# Reading a Minibinder Interface on a HIRAN Domain, Mutation by Mutation

The target is the HIRAN domain-containing protein from the sponge Amphimedon queenslandica, and the binder is a designed minibinder of 83 residues.

Target sequence: MATSASSSTMSEFSVQSYIRGYHAYMHMWEPFVGEQIQLKKEPDNPHDRFSVAVEKNGLIVGHIPYNLAPTVSAFLSRPRNSGVAEVTGSKVNRGAGYGLEIPCTYKFYGPKPYIDKLKTIFSNLNCDGVL

Starting binder, our first parent sequence: MIELEDLEDEVDRELYRELERFIEEIEDEEMKAFYRYIGLRYLEELRREREREGISDEEYRRRFRRFLRALEKNYRLVKDLSE

Predicted starting complex, target first:
């Protein structure tokens, strides 16, 4: 029988979303479906301390949406937690004033207790209109 | 952004003050700014819905207070995650 030891094992969680700001970086980067790009906190960002960049080869190529930033930044503050953006489609303009965005799945990895907290946060945010 | 002094309706002012009391408990200034933004956006969306659909004062209070409890829970979970 499996024991509760699995609660300390690495787990994962994914959410469908977008990489924002692509219009500023389209000359530097042409995304392809399945491409995984690293997430990196920007604690020194003067406009938003919780900002999380999408970073390829040391260069910023976009950002996660503002509504997700505090949650993802908090998650990534833990030593064993990490995340990537995985491209799921071609660039789009959804007409909401965000310019060009890249559809993606944000994938998060970490110990199960932290992943479970992340799942709860995203569930609460979506269900109660917070996001 | 909605300000208290711009609100004429007494229920609007009541609910704004309830949001403000929660926001005042938040120590981190950028976390405070985030939750204020989310809270005020929801209040404005609910105010528009109330005008459109004729929601009673009691139902308006009930919906906003449910949202506010969820927002408080969200804040505690995010804070716990960062610690």
């Amino acid at each position: 029988m499996a024991t509760s030891a699995s609660s300390s094992t690495m787990s994962e969680f994914s959410v469908q979303s977008y990489i924002r700001g692509y219009h500023a970086y389209m000359h530097m980067w042409e995304p392809f479906v399945g491409e995984q790009i690293q997430l990196k906190k920007e604690p020194d960002n003067p406009h938003d301390r919780f900002s999380v960049a999408v970073e390829k080869n040391g260069l910023i190529v976009g950002h996660i949406p503002y509504n997700l930033a505090p949650t993802v930044s908090a998650f990534l503050s833990r030593p064993r937690n990490s995340g990537v953006a995985e491209v799921t489609g071609s660039k789009v303009n959804r007409g909401a004033g965000y310019g060009l965005e890249i559809p993606c799945t944000y994938k998060f990895y970490g110990p199960k207790p932290y992943i479970d907290k992340l799942k709860t946060i995203f569930s609460n945010l979506n269900c109660d209109g917070v996001l | 952004m909605i300000e208290l002094e711009d609100l004429e309706d007494e229920v609007d002012r009541e609910l704004y003050r309830e949001l403000e009391r929660f926001i005042e408990e938040i120590e981190d200034e950028e976390m405070k700014a985030f939750y204020r933004y989310i809270g005020l956006r929801y209040l404005e969306e609910l105010r528009r819905e109330r005008e459109r659909e004729g929601i009673s004062d009691e139902e308006y209070r009930r919906r906003f207070r449910r949202f506010l409890r969820a927002l408080e829970k969200n804040y505690r979970l995010v804070k716990d995650l960062s610690e």

Every structure, contact, gain and loss described here is computed; none has been measured in a laboratory.

## F34L + V78E + L81F

The first mutant changes three binder residues. Phe34, on helix 2, lies against the target's Tyr66, Asn67 and Pro70. Val78, on helix 3, touches Thr71 and Ile121. Leu81, near the end of helix 3, nestles among Ala74, Phe75, Tyr114 and Lys117, while its backbone hydrogen-bonds to Arg78.

The combination is predicted to impair binding severely, so the parent sequence stays as it is. The model finds no reliable placement for this mutant, so there are no new contacts to read. One plausible contributor is V78E, which puts a negative charge where a greasy side chain met Ile121, but the mutations aren't separated.

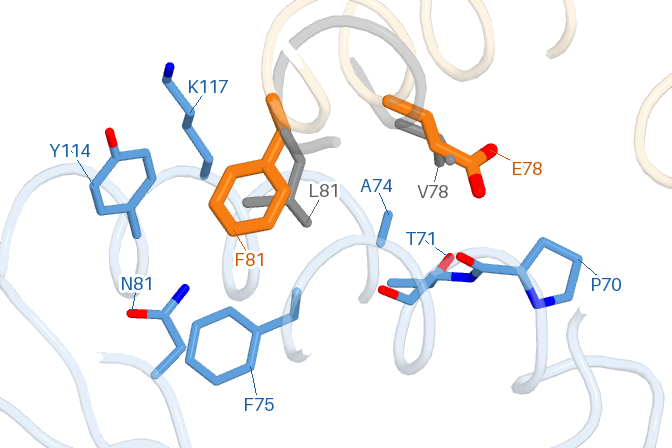
Close-up of L81F and V78E laid onto the earlier design's pose, old side chains gray, new ones orange, and target residues including Thr71, Ala74, Phe75 and Tyr114 blue. Dashes in these pictures mark polar contacts in a single prediction; some don't hold up in repeat predictions, and the text doesn't count them.

## F34Y + L77Y + L81Y

Now three positions all become tyrosine. Phe34 and Leu81 we have met; Leu77, also on helix 3, rests against the target's Ile121.

Again the computed effect is a severe loss, and the parent sequence is kept. The docked arrangement is too uncertain to interpret. Tyrosine is bulkier than leucine and carries a polar hydroxyl, so crowding at 77 and 81 is a fair suspicion, though only that.

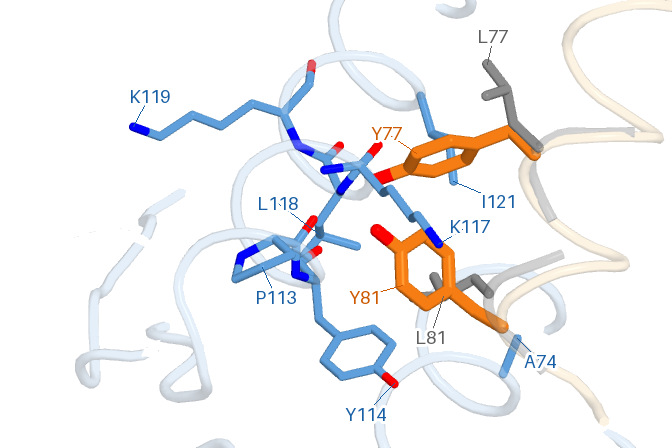
Close-up of L81Y and L77Y laid onto the earlier design's pose, with target residues including Ala74, Tyr114, Lys117 and Ile121.

## Y42F

Here is a single mutation, and a small one: it removes one hydroxyl group. Tyr42 sits on helix 2 and makes only marginal contact with the target's Asp128.

This mutant is predicted to impair binding, and we return to the parent sequence. Phe42 has no lasting contact with the target. Nearby, the binder's Arg66 loses its salt bridge with Asp128, and Ala70 loses its contact with the same residue. Phenylalanine offers nothing polar to an aspartate, which may be part of the reason.

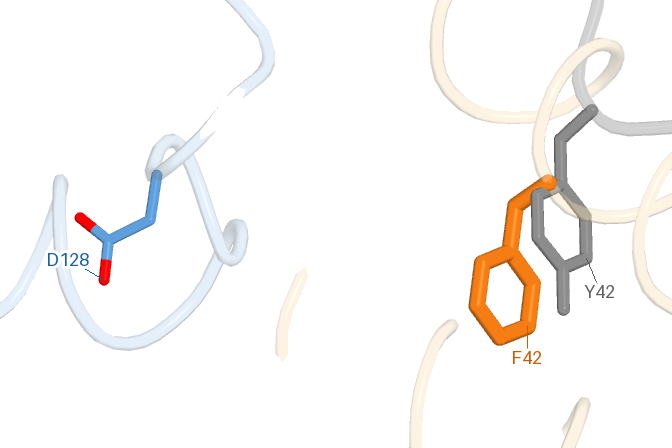
Close-up of Y42F beside the target's Asp128.

## E30L

Glu30, on helix 2, faces the target's Arg49. It lies against that arginine and forms a salt bridge with it. The mutation puts leucine there instead.

Binding is predicted to weaken, and Glu30 stays in the parent sequence. The model gives no trustworthy position for the new leucine. The simplest inference is about charge: leucine cannot pair with Arg49.

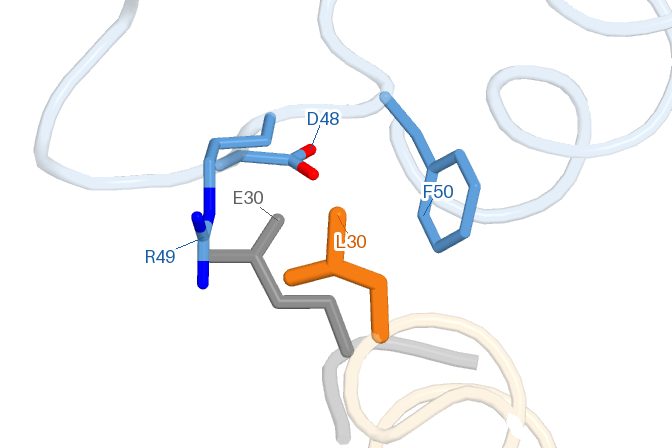
Close-up of E30L with the target's Asp48, Arg49 and Phe50.

## M31W + R41L + S82H

This mutant spreads its changes out. Met31, on helix 2, touches the target's Phe50. Arg41, further along that helix, has no stable target contact. Ser82, near the end of helix 3, sits against Ala74.

The mutant is predicted to impair binding by a wide margin, leaving the parent sequence unchanged. Its pose is unreliable, so no contacts can be compared. Tryptophan and histidine are both larger than the residues they replace, so poor fit is possible, but nothing here tells us which mutation matters most.

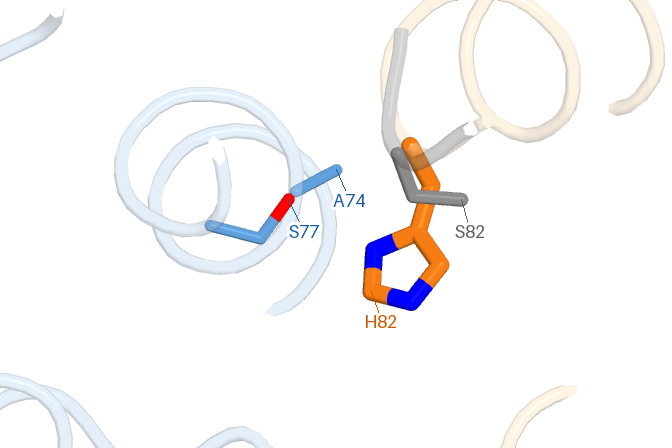
Close-up of S82H with the target's Ala74 and Ser77.

## E30N + R41K + E83R

Glu30 comes up again, this time becoming asparagine, which is polar but uncharged. Arg41 becomes lysine and keeps its positive charge. Glu83, in the loop at the very end of the chain, goes from negative to positive; in the parent sequence its backbone hydrogen-bonds to the target's Arg78.

The prediction is a large loss, and none of these mutations is carried forward. With no dependable pose, the contacts are silent. Losing the charge that pairs with Arg49 is a reasonable suspect, although the other changes travel with it.

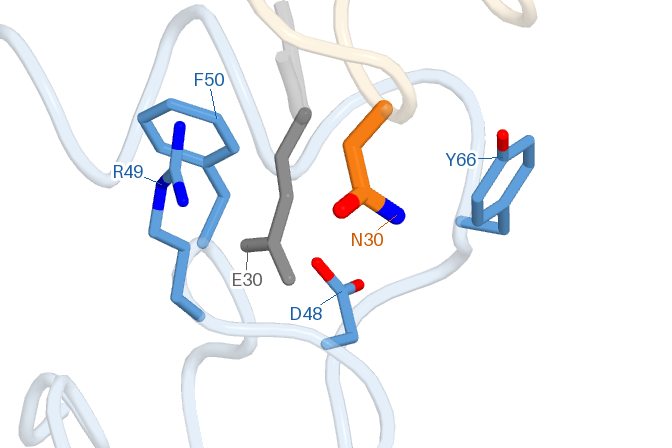
Close-up of E30N with the target's Asp48, Arg49, Phe50 and Tyr66.

## L77Q + D80E + E83Y

All three mutations lie at the end of the binder. Leu77 touches Ile121. Asp80, on helix 3, forms a salt bridge with the target's Lys117. Glu83 contributes its backbone hydrogen bond to Arg78.

This mutant, too, is expected to bind far less well, and the parent sequence holds. The model does not settle on a pose. D80E preserves the charge, whereas L77Q places a polar group against a greasy isoleucine, so L77Q looks the likelier problem. That remains a guess until it is tried alone.

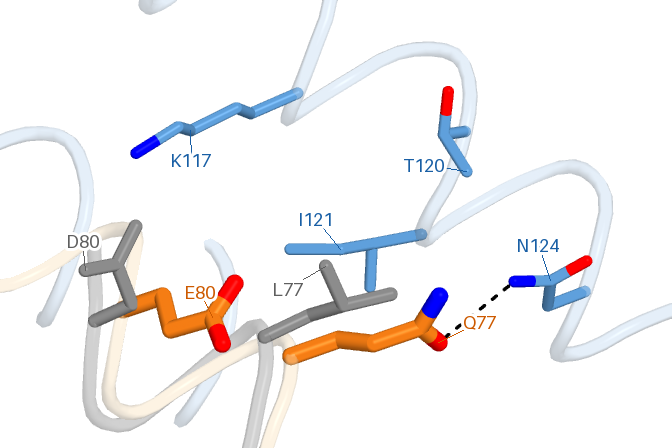
Close-up of L77Q and D80E with the target's Lys117, Thr120, Ile121 and Asn124.

## D28M + E30D + E83L

Asp28, in the loop before helix 2, forms a salt bridge with Arg49, as does Glu30. The mutant replaces Asp28 with methionine, shortens Glu30 to aspartate, and turns Glu83 into leucine.

The mutant is predicted to impair binding, so the parent sequence remains. This time the pose is readable. Met28 rests on Phe50, Asp30 touches Arg49 and Phe50, and Leu83 keeps the backbone hydrogen bond to Arg78. The salt bridges to Arg49 are gone, and Asn74 loses contact with Leu125. Weaker charge pairing at Arg49 fits the result, but the mutations arrive together.

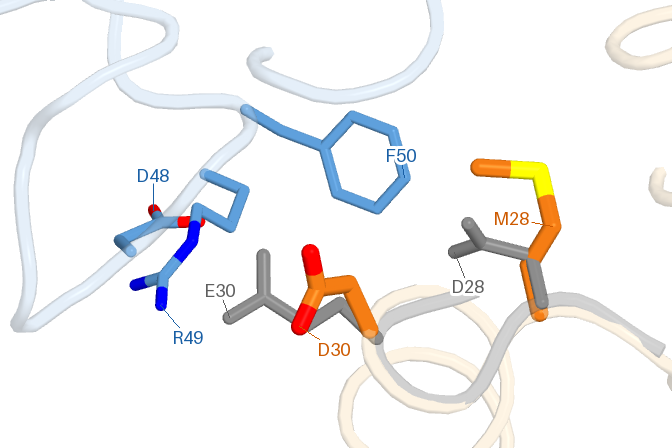
Close-up of E30D and D28M with the target's Asp48, Arg49 and Phe50.

## S82D

Ser82 now changes alone, to aspartate. The serine is small and sits against the target's Ala74.

The computed result is a loss, and serine is retained. Asp82 still touches Ala74, and Ala70 even gains a backbone hydrogen bond to Asn124. A likely cost is placing a charge beside a small, nonpolar alanine.

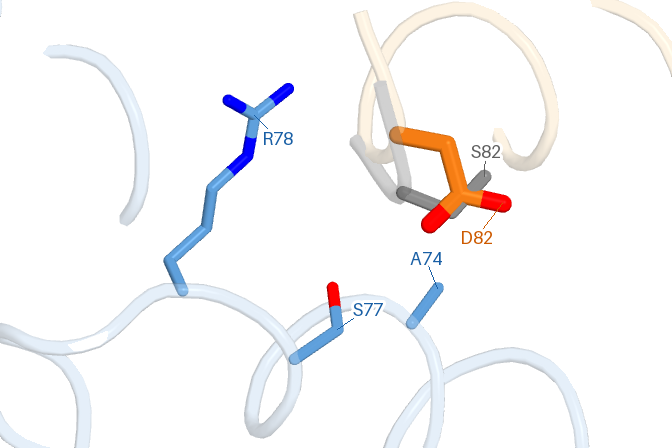
Close-up of S82D with the target's Ala74, Ser77 and Arg78.

## V78I

Val78 also gets a mutant of its own. It touches Thr71 and Ile121, and isoleucine keeps its greasy, branched character while adding one carbon.

This mutant is predicted to improve binding greatly. V78I is carried forward, and the mutant becomes the new parent sequence. Ile78 keeps Thr71 but no longer registers against Ile121. Elsewhere, Met31 reaches Pro70, Ile38 reaches Asn67 and Tyr42 reaches Val130, while Ala70 loses Asp128 and Asn74 loses Leu125. The added bulk may let the helices settle differently, but the contacts at position 78 alone don't explain so large a gain.

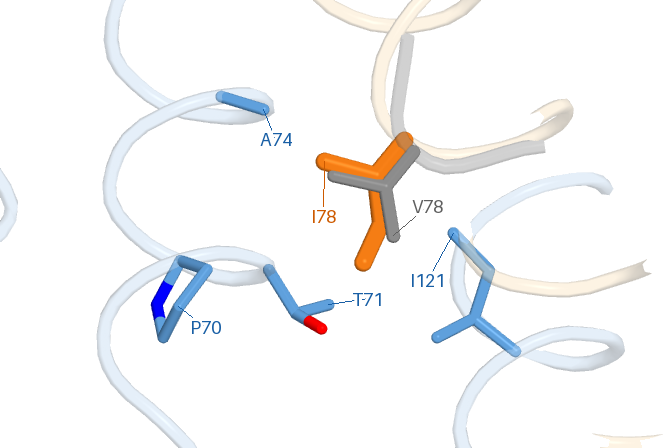
Close-up of V78I with the target's Pro70, Thr71, Ala74 and Ile121.

## E45F + R66H + S82Y

From the Ile78 parent sequence, three more changes. Glu45, on helix 2, has no stable target contact. Arg66, on helix 3, holds its salt bridge with Asp128. Ser82 still sits against Ala74.

Binding is predicted to suffer, and the parent sequence is unchanged. Phe45 finds Val130, and Tyr82 touches Ala74 and Ser77. His66, however, only grazes Cys127, Met31 loses Pro70, and Phe67 loses Val130. The lost salt bridge at Asp128 is a sensible candidate, but it can't be isolated here.

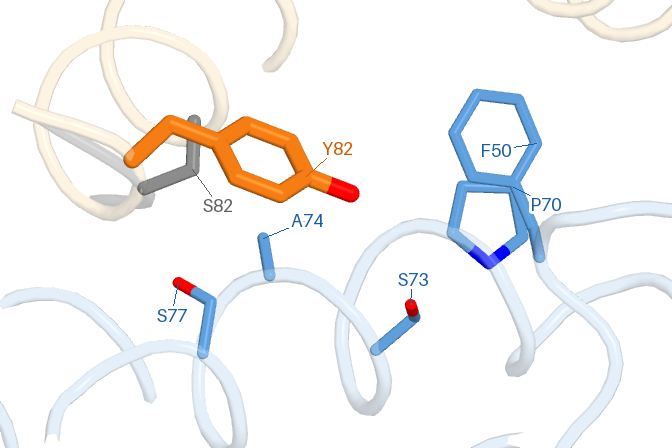
Close-up of S82Y with target residues including Phe50, Pro70, Ala74 and Ser77.

## D28A + A70S + L81M

Asp28 pairs with Arg49. Ala70, on helix 3, lightly touches Asn124. Leu81 occupies its pocket of Ala74, Phe75 and Tyr114. The mutations make these alanine, serine and methionine.

The predicted effect is essentially neutral, so nothing is adopted. Ala28 touches Phe50 but gives up the salt bridge, and Glu30 loses its hydrogen bond to the backbone of Arg49. In exchange, Ser70 hydrogen-bonds to Asp128, and Met81 keeps Leu81's neighbors while adding Lys117 and Ile121. Gains and losses may roughly cancel.

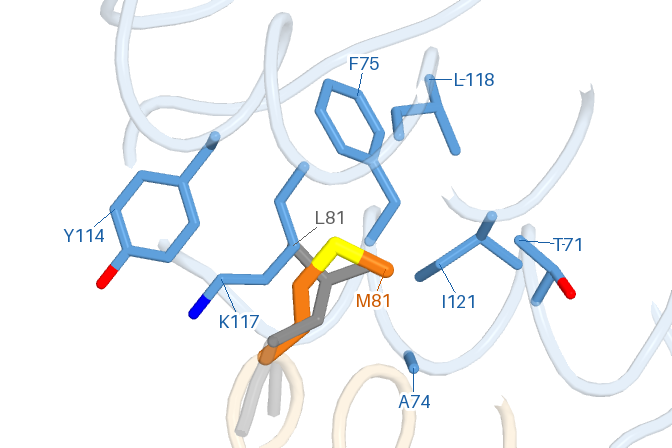
Close-up of L81M with target residues including Ala74, Phe75, Tyr114, Lys117 and Ile121.

## L77Q

This is the separate test of position 77. In the current parent sequence, Leu77 lies against Thr120 and Ile121.

Alone, the mutation is still predicted to impair binding, and leucine stays. Gln77 keeps Ile121 and gains a hydrogen bond to Asn124, but loses Thr120. Further away, Glu30 loses its salt bridge with Arg49. The new hydrogen bond evidently doesn't compensate, perhaps because a polar side chain suits Ile121 poorly.

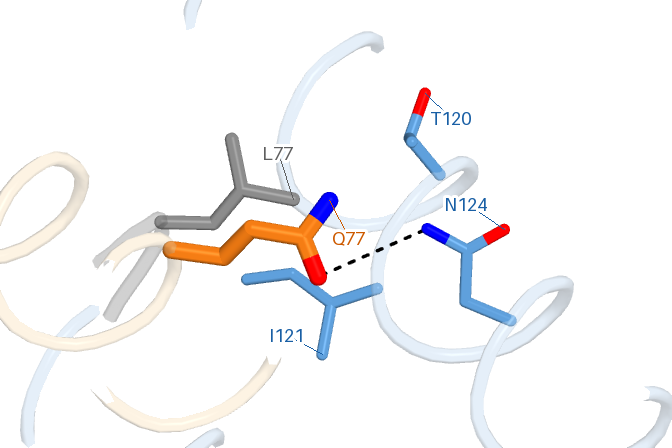
Close-up of L77Q with the target's Thr120, Ile121 and Asn124.

## E83R

Glu83 also gets its own test, with its charge reversed. Its modelled link to the target is the backbone hydrogen bond to Arg78.

The mutant is predicted to bind about as well as the parent sequence, which therefore stays put. Arg83 makes only slight contact with Arg78. The side chain seems to matter little here, consistent with an interaction made by the backbone.

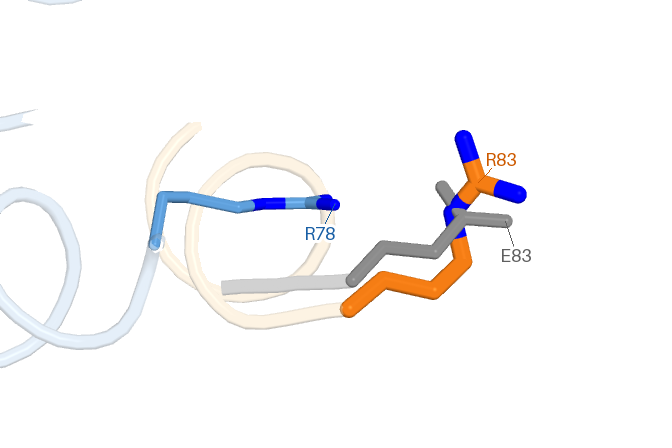
Close-up of E83R with the target's Arg78.

## L81Q

Leu81 sits against Ala74, Phe75 and Tyr114. Glutamine is similar in length but polar.

The mutation is predicted to impair binding drastically, and leucine remains. No dependable pose emerges. Since this is a single change, the loss belongs to it, and the probable reason is a polar group in a largely greasy pocket.

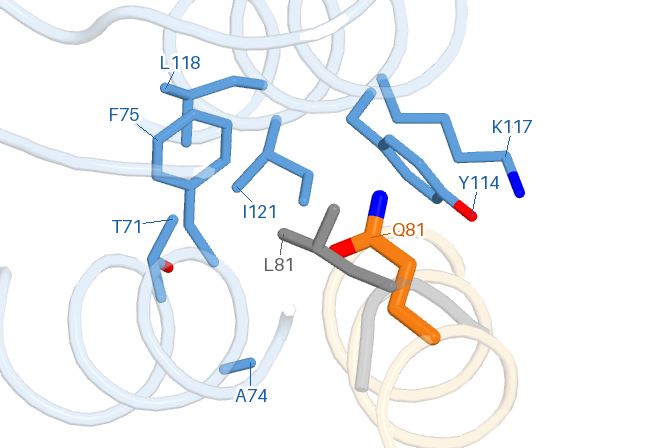
Close-up of L81Q laid onto the earlier design's pose, with target residues including Ala74, Phe75, Tyr114 and Ile121.

## N74F

Asn74, on helix 3, touches Ile121 and Asn124. Its side chain also hydrogen-bonds to Asn124 and to the backbone of Ile121. Phenylalanine is larger and cannot make those bonds.

A large loss is predicted, and asparagine stays. Phe74 touches Ile121 and Leu125, and Lys73 picks up a hydrogen bond to Asn124. But Ile38 loses Asn67, Tyr42 loses Val130, and Arg66 loses its salt bridge with Asp128. Added greasy contact apparently doesn't replace the lost polar bonds.

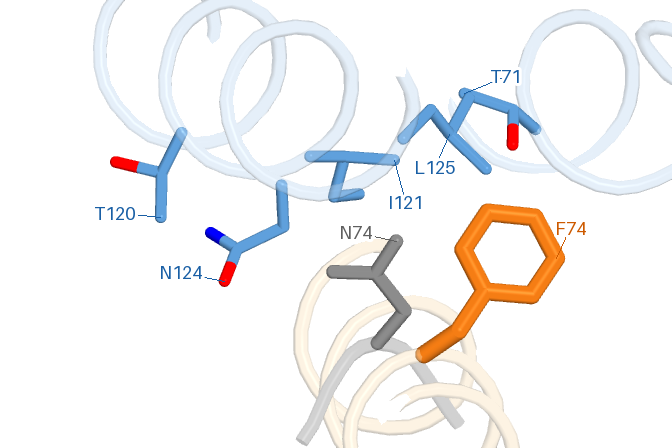
Close-up of N74F with target residues including Ile121, Asn124 and Leu125.

## F34H + Y35M + E83R

Phe34 returns, touching Tyr66, Asn67 and Pro70, and becomes histidine. Its neighbor Tyr35, with no stable target contact, becomes methionine. E83R, neutral on its own, comes along.

The combination is predicted to improve binding, and all three mutations join V78I in the parent sequence. His34 contacts Asp48, Phe50, Tyr66 and Pro70, with side-chain hydrogen bonds to Asp48 and to the backbone of Tyr66. Met35 still has no stable contact, and Arg83 keeps the backbone hydrogen bond to Arg78. Histidine, both aromatic and polar, plausibly suits this mixed surface, though F34H and Y35M aren't tested apart.

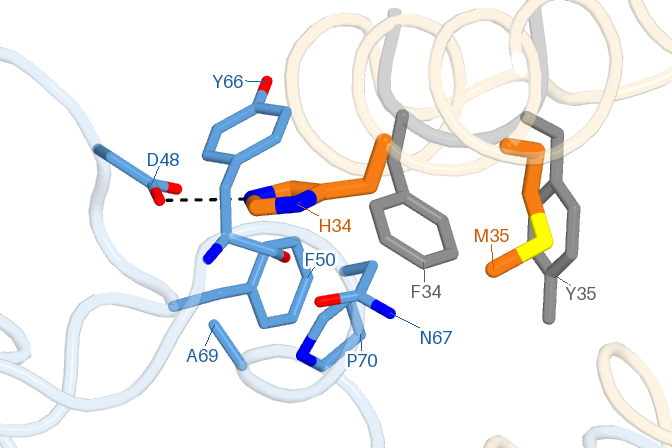
Close-up of F34H and Y35M with target residues including Asp48, Phe50, Tyr66 and Pro70.

## The best design

The best predicted design carries F34H + Y35M + V78I + E83R, and is predicted to bind far better than the starting sequence.

Final binder sequence: MIELEDLEDEVDRELYRELERFIEEIEDEEMKAHMRYIGLRYLEELRREREREGISDEEYRRRFRRFLRALEKNYRLIKDLSR

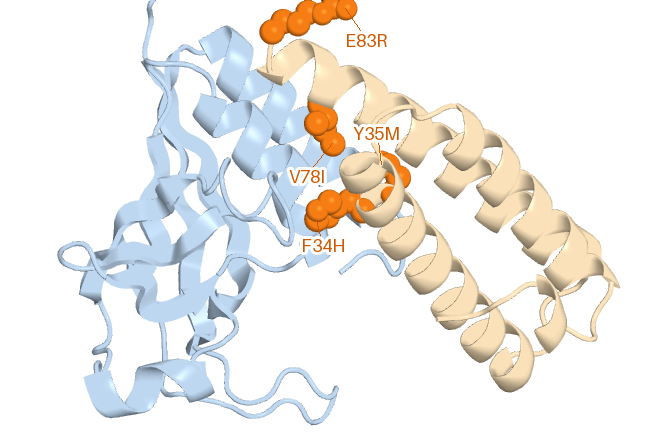
The whole final complex, target pale blue and binder pale orange, with the side chains that differ from the start as orange spheres.

## What this target wants from a binder

The predictions favor a greasy stripe along helix 3. Position 81 needs a flexible, nonpolar side chain: leucine works, methionine is tolerated in a neutral combination, and glutamine alone is very costly. Position 77 favors leucine over glutamine. Position 78 favors isoleucine over valine, the clearest single gain.

Polar partners matter around that stripe. Asn74 is worth keeping for its hydrogen bonds near Ile121 and Asn124. Glu30 suits Arg49, and every replacement tried there comes with a predicted loss, though only leucine is tested alone. Arg66 opposite Asp128 looks valuable, with less certainty. Tyr42 is favored over phenylalanine.

At position 34, histidine appears in the improved combination, so an aromatic ring that can also hydrogen-bond looks promising near Asp48 and Tyr66. Tyrosine appears only in a failed combination, so it isn't ruled out.

Position 82 favors a small serine beside Ala74; aspartate is unfavorable alone, and larger residues appear only in losing combinations. Position 83 is more forgiving, since arginine is neutral there.

The things to avoid, then, are polar replacements in the leucine pocket, greasy replacements for Glu30 or Asn74, and a charge beside Ala74.